The target is a protein-tyrosine-phosphatase from Chlorobiaceae.

Target sequence: MKHALLFVCYENICRSPMAEGIFSRLVAEGMSHDLFTVASAGTVCSQKGEPPDSRAVSTALAHGIDISAQRARCIHDMEIDRFTKIFVMDVDNYHDVIRYGNSMSESLPVTMVADYLADSAVDTIEDPYYGTTDDFMSVYYLLSEALGNIYKELSP

Starting minibinder: MSELEEKIEQEKIHALRFLRQKEERIVRNYRRAVRKILEKGGENALEELKEAKKEYKKGVAEYPKIKKRTFEELERKIRELIEKAEKKSQ

A model of the two together, with the target as the first chain:
């Protein structure tokens, strides 16, 4: 069964571009392109067409992941009901996606990325946009853990 | 709403969501620490509760600085959006 995965944050310039990059590397390392398609989007279109935030690009690149060719997309400009799993970063993203699905009379398959973290006390991937370099590093490490667990769950 | 006005509104929403997440984390971390201490029990529980409260107070004291810095950055980003829009109209 092929999984169509969508990673969603607010503007698709910080968290979800890193998530798309991380998962794409997992797919490549596992030689599993036949099992997965991977995309990312924002719940708003304010950055549509823009590259990822330079801090996200730098953080991912420090771990060998080049996300600089990505361009921001929003859920309103895509066929979101074609995805088999929609992973959101925080509760605001969750509600935004659910609300959008309700406006289309669709029950979208939405899950929190943080549900895949070992430490249940960490229940969100916090938005680093107004934060520091340390916040971007923290996001990367949380995404790396959670997405590794998602990959293991969905791989044969 | 104009394209510029929409971008400004969404930037404001972005900043407010960031601040709410920071504030909620302070409370959530405190509740979790207290819950773990009470579930564990033991002779050090009172001292551990005092330390959890100290960490909560540090978070509360730090929040106004985070808020001030966030609004300063929001103003800078709004100025950039206005400048881009003015250049595009030339």
């Amino acid at each position: 069964m092929k999984h169509a995965l969508l990673f969603v944050c607010y503007e698709n310039i910080c968290r979800s571009p890193m998530a798309e990059g991380i998962f794409s590397r997992l797919v490549a390392e596992g030689m599993s392109h036949d099992l997965f398609t991977v995309a990312s989007a924002g719940t708003v279109c304010s950055q549509k067409g823009e590259p990822p935030d330079s801090r996200a690009v730098s953080t991912a690149l420090a771990h060998g992941i080049d996300i600089s060719a990505q361009r921001a997309r929003c859920i309103h400009d895509m066929e979101i009901d074609r995805f088999t799993k929609i992973f959101v970063m925080d509760v605001d993203n969750y509600h935004d996606v659910i609300r959008y699905g309700n406006s289309m009379s669709e029950s979208l398959p939405v899950t929190m990325v943080a549900d895949y973290l070992a430490d249940s006390a960490v229940d969100t991937i916090e938005d680093p946009y107004y934060g520091t370099t340390d916040d971007f590093m923290s996001v990367y490490y949380l995404l790396s853990e959670a997405l590794g667990n998602i990959y293991k769950e969905l791989s044969p | 709403m104009s394209e510029l006005e929409e971008k400004i509104e969404q930037e404001k929403i972005h900043a407010l969501r960031f601040l709410r997440q920071k504030e909620e984390r302070i409370v959530r971390n405190y509740r979790r620490a207290v819950r773990k201490i009470l579930e564990k029990g033991g002779e050090n529980a009172l001292e551990e509760l005092k330390e959890a409260k100290k960490e909560y107070k540090k978070g509360v004291a730090e929040y106004p600085k985070i808020k001030k810095r966030t609004f300063e950055e929001l103003e800078r980003k709004i100025r950039e959006l206005i400048e881009k829009a003015e250049k595009k109209s030339q």

Nothing here is measured in a lab: every structure and every outcome is a computed prediction.

Problem: What does valine in place of Lys22, on the binder's first helix, do to the starting design?

Solution: Predicted binding is about the same, so the starting design remains the running best. Lys22 forms salt bridges with the target's Glu126 and Asp135, while the short, uncharged valine finds no lasting partner. Elsewhere, the binder's Gln21 settles against Glu126, and its Glu11 lets go of the target's Tyr129 and Tyr130. The lysine's salt bridges appear dispensable.

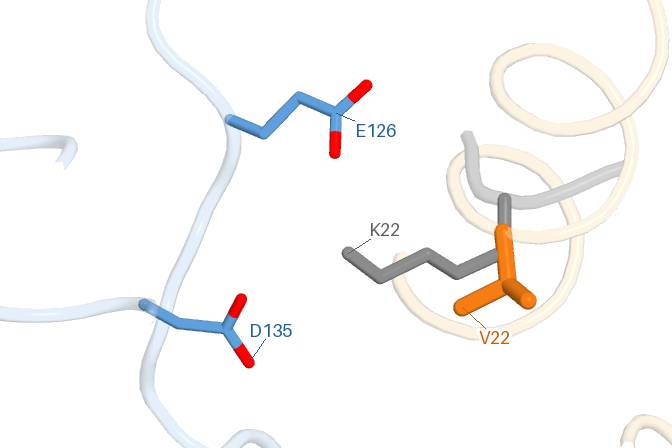
Valine in place of Lys22 near Glu126 and Asp135, with the old side chain gray, the new one orange and target residues blue. In every panel, a dashed line is a polar contact in that particular model; only those that persist from model to model count as bonds in the text.

Problem: How does aspartate in place of Asn29, further along that helix, fare?

Solution: It scores level with the running best and is not kept. Neither side chain holds on to the target, which probably explains why the added negative charge matters so little. The binder's Arg28 stops packing against the target's Asp123, at no evident cost.

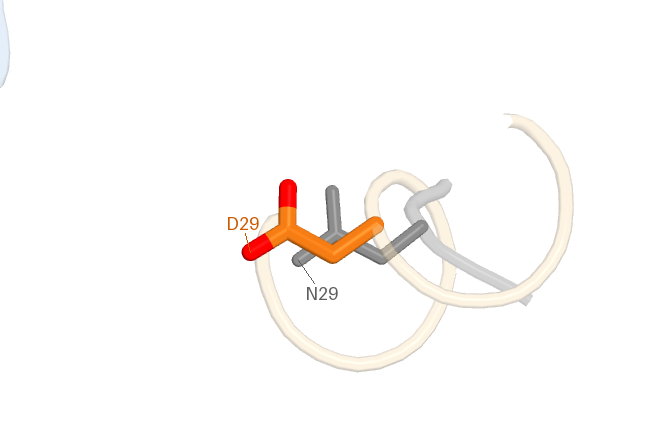
Aspartate in place of Asn29, with no target residue near enough to draw.

Problem: What happens with proline in place of the binder's Glu11, lysine in place of Arg20 and tryptophan in place of Lys77?

Solution: Predicted binding is far weaker, and the variant is dropped. In the running best, Glu11 and the second helix's Lys77 touch the target's Tyr129 and Tyr130, and Arg20 pairs with its Asp92. The variant cannot be placed reliably on the target, so its contacts are unknown. Proline tends to disrupt helices, making it a suspect, but no mutation is tested alone.

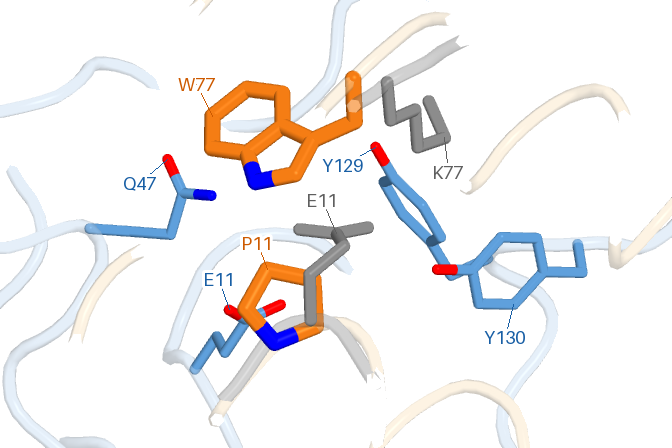
Proline in place of binder Glu11 and tryptophan in place of Lys77, beside the target's Glu11, Gln47, Tyr129 and Tyr130.

Problem: What about tyrosine in place of both Arg20 and Lys22, with tryptophan in place of Thr70?

Solution: By the model, this variant is far less likely to bind, and the running best stands. The arginine and lysine pair with acidic target residues, and Thr70, on the second helix, rests against the target's Tyr130. Large rings remove the positive charges and may crowd the interface, though with no trustworthy bound structure, that is a guess.

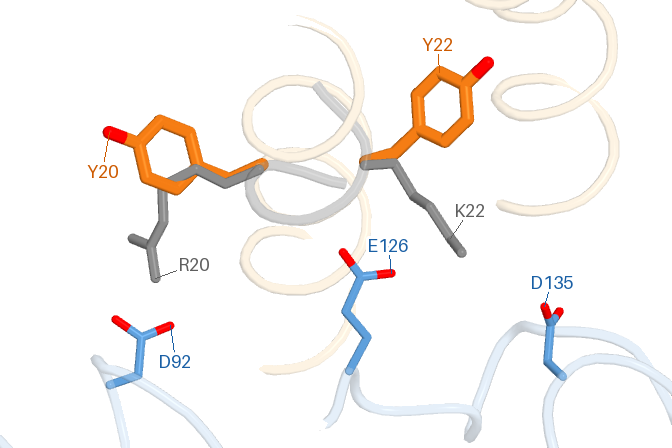
Tyrosines in place of Arg20 and Lys22, with the target's Asp92, Glu126 and Asp135.

Problem: How does the design respond to aspartate in place of Arg17, on the first helix?

Solution: It scores below the running best and is set aside. Arg17 lies against the target's Tyr10 and Asp92 and forms a salt bridge with Asp96. Aspartate loses all of this and puts a negative charge close to Asp92. A new hydrogen bond from the binder's Arg32 to the backbone of the target's Ala121 evidently does not compensate.

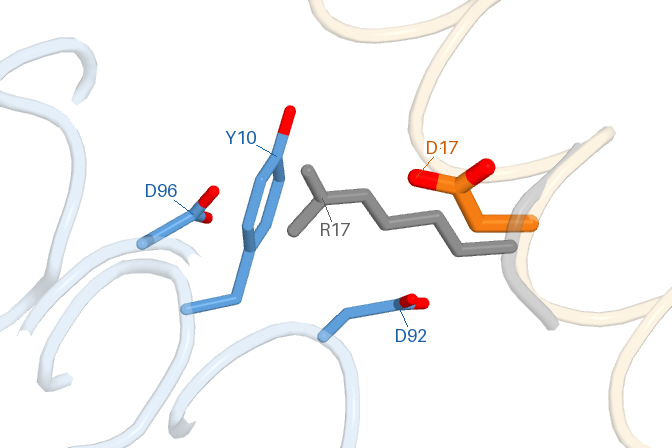
Aspartate in place of Arg17, with the target's Tyr10, Asp92 and Asp96.

Problem: What is the effect of alanine in place of Phe18, the next residue along?

Solution: Predicted binding is stronger, and this variant becomes the running best. Phenylalanine packs against the target's Tyr130 and Gly131, while alanine touches only Tyr130. The binder's Lys7 now meets the target's Ser46, and the binder's Glu11 loses its hold on Tyr129 and Tyr130. The contacts offer no clear explanation, but a small, helix-friendly residue may sit more comfortably against this loop.

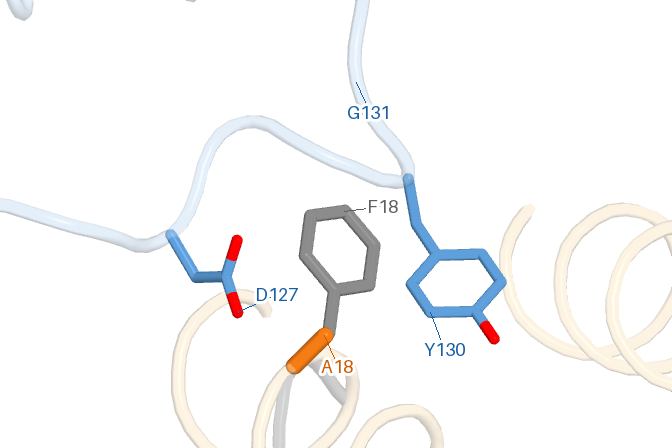
Alanine in place of Phe18, with the target's Asp127, Tyr130 and Gly131.

Problem: What comes of threonine in place of Gln10, tryptophan in place of Ala15 and valine in place of Arg35, all on the first helix?

Solution: Predicted binding hardly moves, so none is carried forward. Threonine keeps glutamine's backbone hydrogen bond to the target's Tyr10 and its packing on Val44 and Ser46, and adds packing on Tyr10. Tryptophan touches the target's Tyr130, as alanine does, and valine gives up a faint contact with Ala121. Meanwhile, the binder's Lys7 and Ala18 lose their contacts, so gains and losses may cancel.

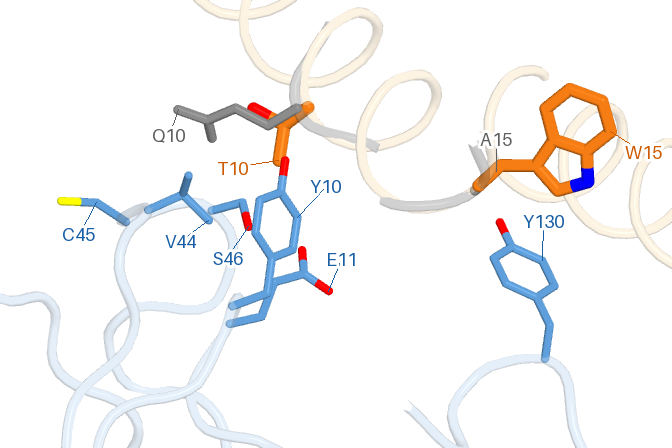
Threonine in place of Gln10 and tryptophan in place of Ala15, with target residues including Tyr10, Val44, Ser46 and Tyr130.

Problem: How does histidine in place of Arg17 compare with the running best?

Solution: It scores far below and is discarded. Histidine still touches the target's Asp92, but it is shorter and mostly neutral, and it loses both the Asp96 salt bridge and the packing on Tyr10. The binder's Ile13 also leaves Tyr10. Aspartate loses the same arginine contacts, which suggests that this site needs reach and positive charge, and that merely avoiding repulsion is not enough.

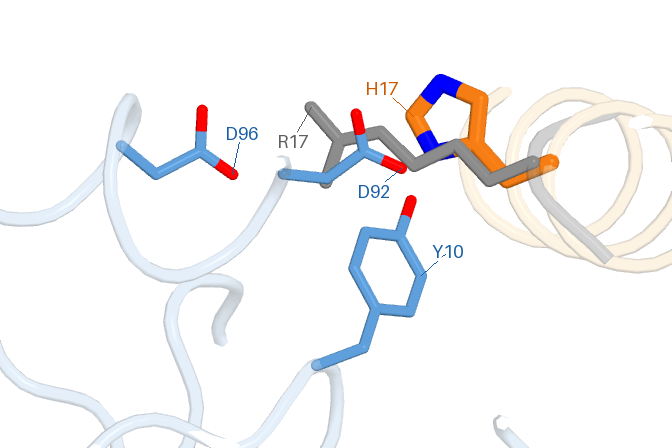
Histidine in place of Arg17, with the target's Tyr10, Asp92 and Asp96.

Problem: What does isoleucine in place of the binder's Glu11, early in the first helix, do?

Solution: The model finds it about as likely to bind, and the running best is unchanged. The glutamate sits near the target's own Glu11, a pairing of like charges. Isoleucine removes that pairing but only grazes the target's Glu11 and Tyr130. Removing the charge seems insufficient by itself.

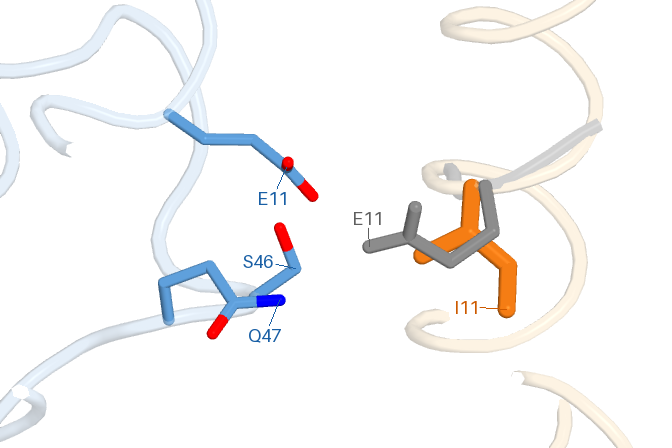
Isoleucine in place of binder Glu11, with the target's Glu11, Ser46 and Gln47.

Problem: And tyrosine in place of that same Glu11?

Solution: This variant scores above the running best and replaces it. Tyrosine also removes the like charge, but it goes on to pack against the target's Ser46 and hydrogen bond with Gln47. Given isoleucine's result, the gain probably comes from these new contacts, which suit a long ring with a polar tip.

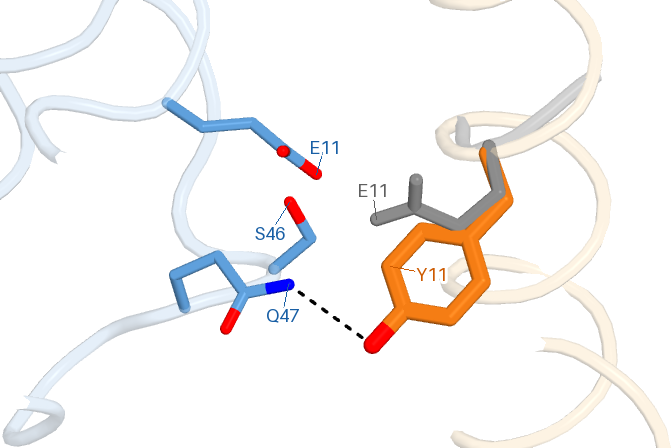
Tyrosine in place of binder Glu11, with the target's Glu11, Ser46 and Gln47.

Problem: What follows from alanine in place of Glu23, glycine in place of Arg32 and arginine in place of Lys77?

Solution: By the model, the variant is more likely to bind, and all three mutations enter the running best. Lys77 packs on the target's Tyr129, while arginine adds a hydrogen bond to it and a salt bridge with the target's Glu11. Position 23 has no lasting contact either way. Glycine gives up Arg32's salt bridge with the target's Asp119 and packing on Ala121, and the binder's Arg28 stops pairing with Glu126. Arg77 is a plausible source of the gain, but its share cannot be separated.

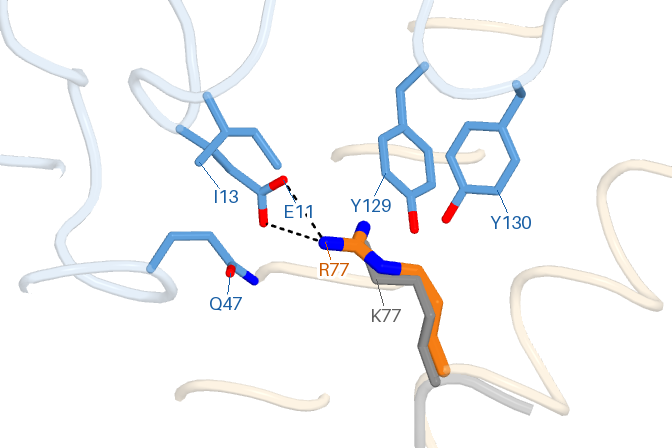
Arginine in place of Lys77, with target residues including Glu11, Tyr129 and Tyr130.

Problem: What changes with methionine in place of Glu73, on the second helix?

Solution: Predicted binding stays about where it is, and Glu73 is retained. Methionine keeps the packing on the target's Tyr130 but loses glutamate's hydrogen bond to Tyr129, while the binder's His14 picks up packing on the target's Asp127. The lost hydrogen bond does not look essential.

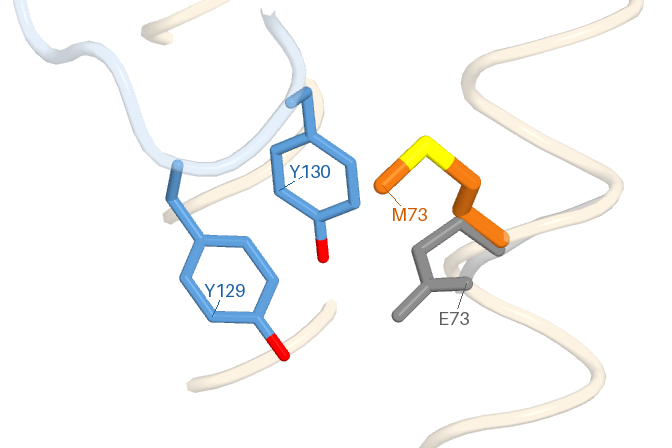
Methionine in place of Glu73, with the target's Tyr129 and Tyr130.

Problem: How does valine in place of His14, on the first helix, turn out?

Solution: Predicted binding is weaker, so histidine stays. His14 nestles among the target's Tyr10, Glu11, Tyr129 and Tyr130 and hydrogen bonds with its Glu11 and Asp127. Valine keeps much of the packing, but it loses Tyr129 and its side chain cannot hydrogen bond. New salt bridges from the binder's Arg17 and Arg28 do not make up the difference, suggesting that this spot favors a polar ring.

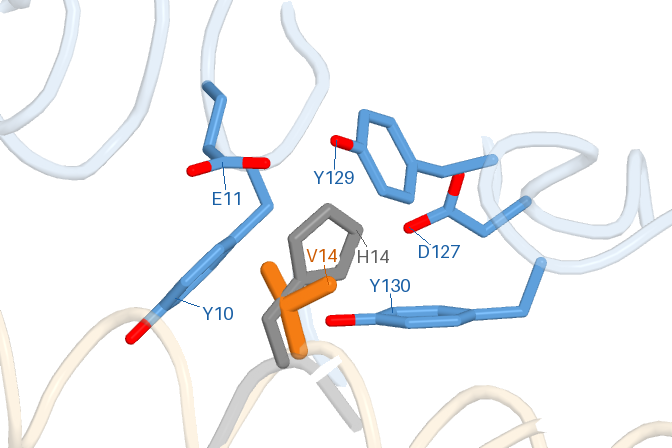
Valine in place of His14, with the target's Tyr10, Glu11, Asp127, Tyr129 and Tyr130.

Problem: What about glutamine in place of Arg17, arginine in place of Leu74 and asparagine in place of Arg77?

Solution: The model makes this variant far less likely to bind, and it is not kept. Gln17 touches the target's Asp92 but misses Tyr10 and Asp96. Asn77 still hydrogen bonds with the target's Tyr129, yet loses the packing there and the salt bridge with Glu11. Arg74 packs on Tyr130, which leucine only brushes. The drop fits the earlier results at position 17, though the other mutations may contribute.

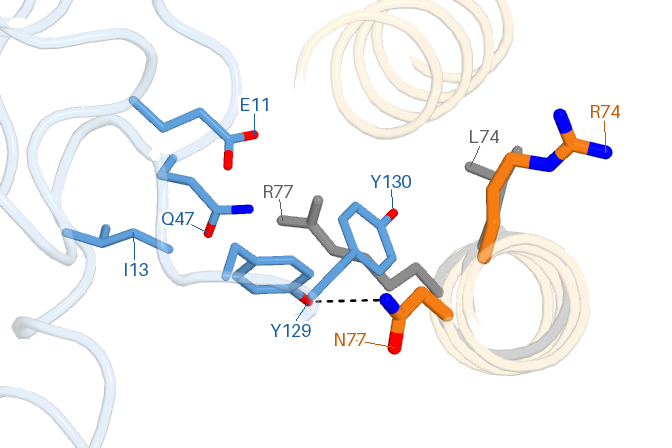
Asparagine in place of Arg77 and arginine in place of Leu74, with target residues including Glu11, Tyr129 and Tyr130.

Problem: What happens with lysine in place of Arg17, arginine in place of Gln21 and phenylalanine in place of Leu74?

Solution: Predicted binding is much weaker, and the running best holds. Lys17 stays positive but pairs with the target's Asp92, abandoning Asp96 and Tyr10. Arg21 forms salt bridges with Asp90 and Asp92, giving up glutamine's packing on Glu126 and hydrogen bond to the Asp127 backbone. Phe74, like leucine, hardly reaches Tyr130. Blame cannot be assigned, but positive charge seems no substitute for fit.

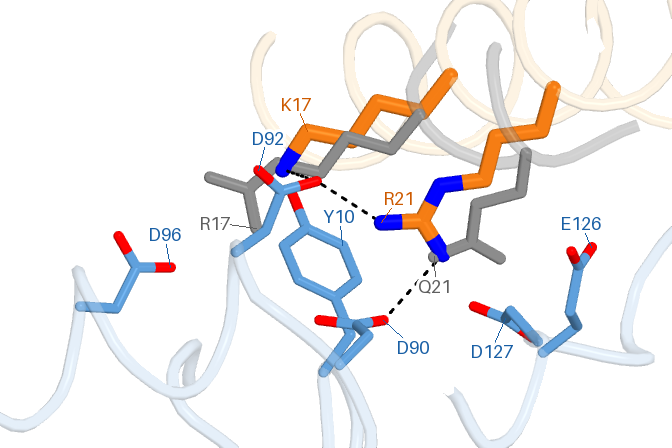
Arginine in place of Gln21 and lysine in place of Arg17, with target residues including Tyr10, Asp90, Asp92 and Asp96.

Problem: How do glutamate in place of Arg20, isoleucine in place of Arg25 and glutamate in place of Arg77 fare together?

Solution: The variant scores far below the running best and is dropped. These positions lose their salt bridges with the target's Asp92, Glu126 and Glu11, respectively. Ile25 still packs on Glu126, and Glu77 hydrogen bonds with Tyr129 and Tyr130. The binder's Arg17 and Lys36 gain salt bridges, but such a swing toward negative charge probably suits this acidic surface poorly.

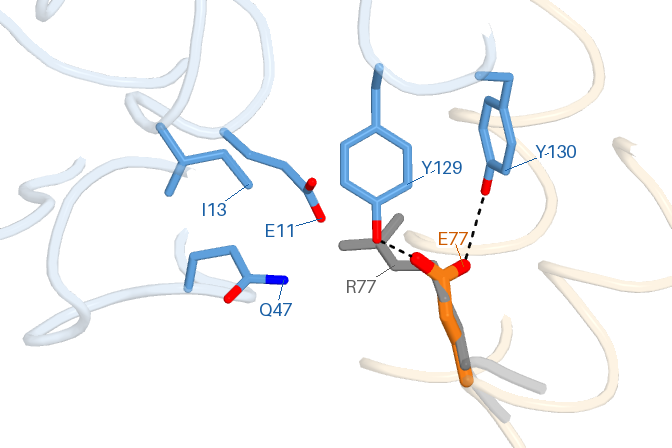
Glutamate in place of Arg77, with target residues including Glu11, Tyr129 and Tyr130.

The best design overall carries Tyr11, Ala18, Ala23, Gly32 and Arg77. Its modelled interface is confident, and its predicted binding is far stronger than the starting design's.

Final sequence: MSELEEKIEQYKIHALRALRQKAERIVRNYRGAVRKILEKGGENALEELKEAKKEYKKGVAEYPKIKKRTFEELERRIRELIEKAEKKSQ

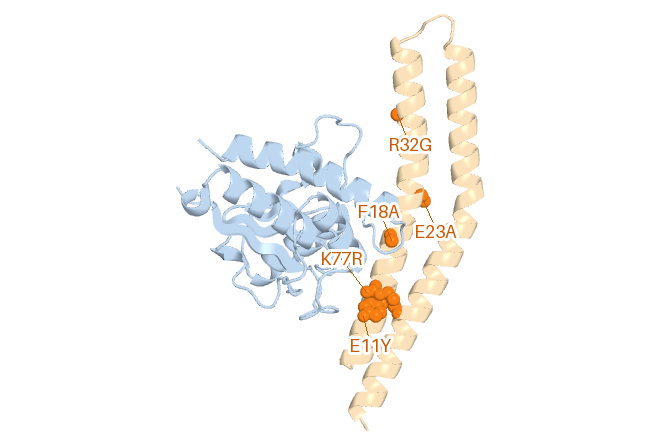
The final complex, with the target pale blue, the binder pale orange and side chains that differ from the start as orange spheres.

The predictions favor a binder that meets this target's acidic residues and loop tyrosines with well-placed polar side chains. The clearest preferences lie on the binder's first helix. Position 17 favors arginine, spanning the target's Tyr10, Asp92 and Asp96. Position 14 favors histidine, hydrogen bonding with the target's Glu11 and Asp127. Tyrosine at 11 reaches the target's Ser46 and Gln47, and alanine at 18 suits the space beside Tyr130 better than phenylalanine.

Less certain, because they change only in combinations, are the binder's arginines at 20, 25 and 77, facing the target's Asp92, Glu126 and Glu11, and its glutamine at 21, facing Asp90 and the Asp127 backbone. Binder positions 22, 29 and 73 tolerate the single mutations tried. The predictions argue against replacing Arg17, losing the polar ring at 14 or trading several interface arginines for acidic and neutral residues, and they give reason for caution with proline in the binding helix.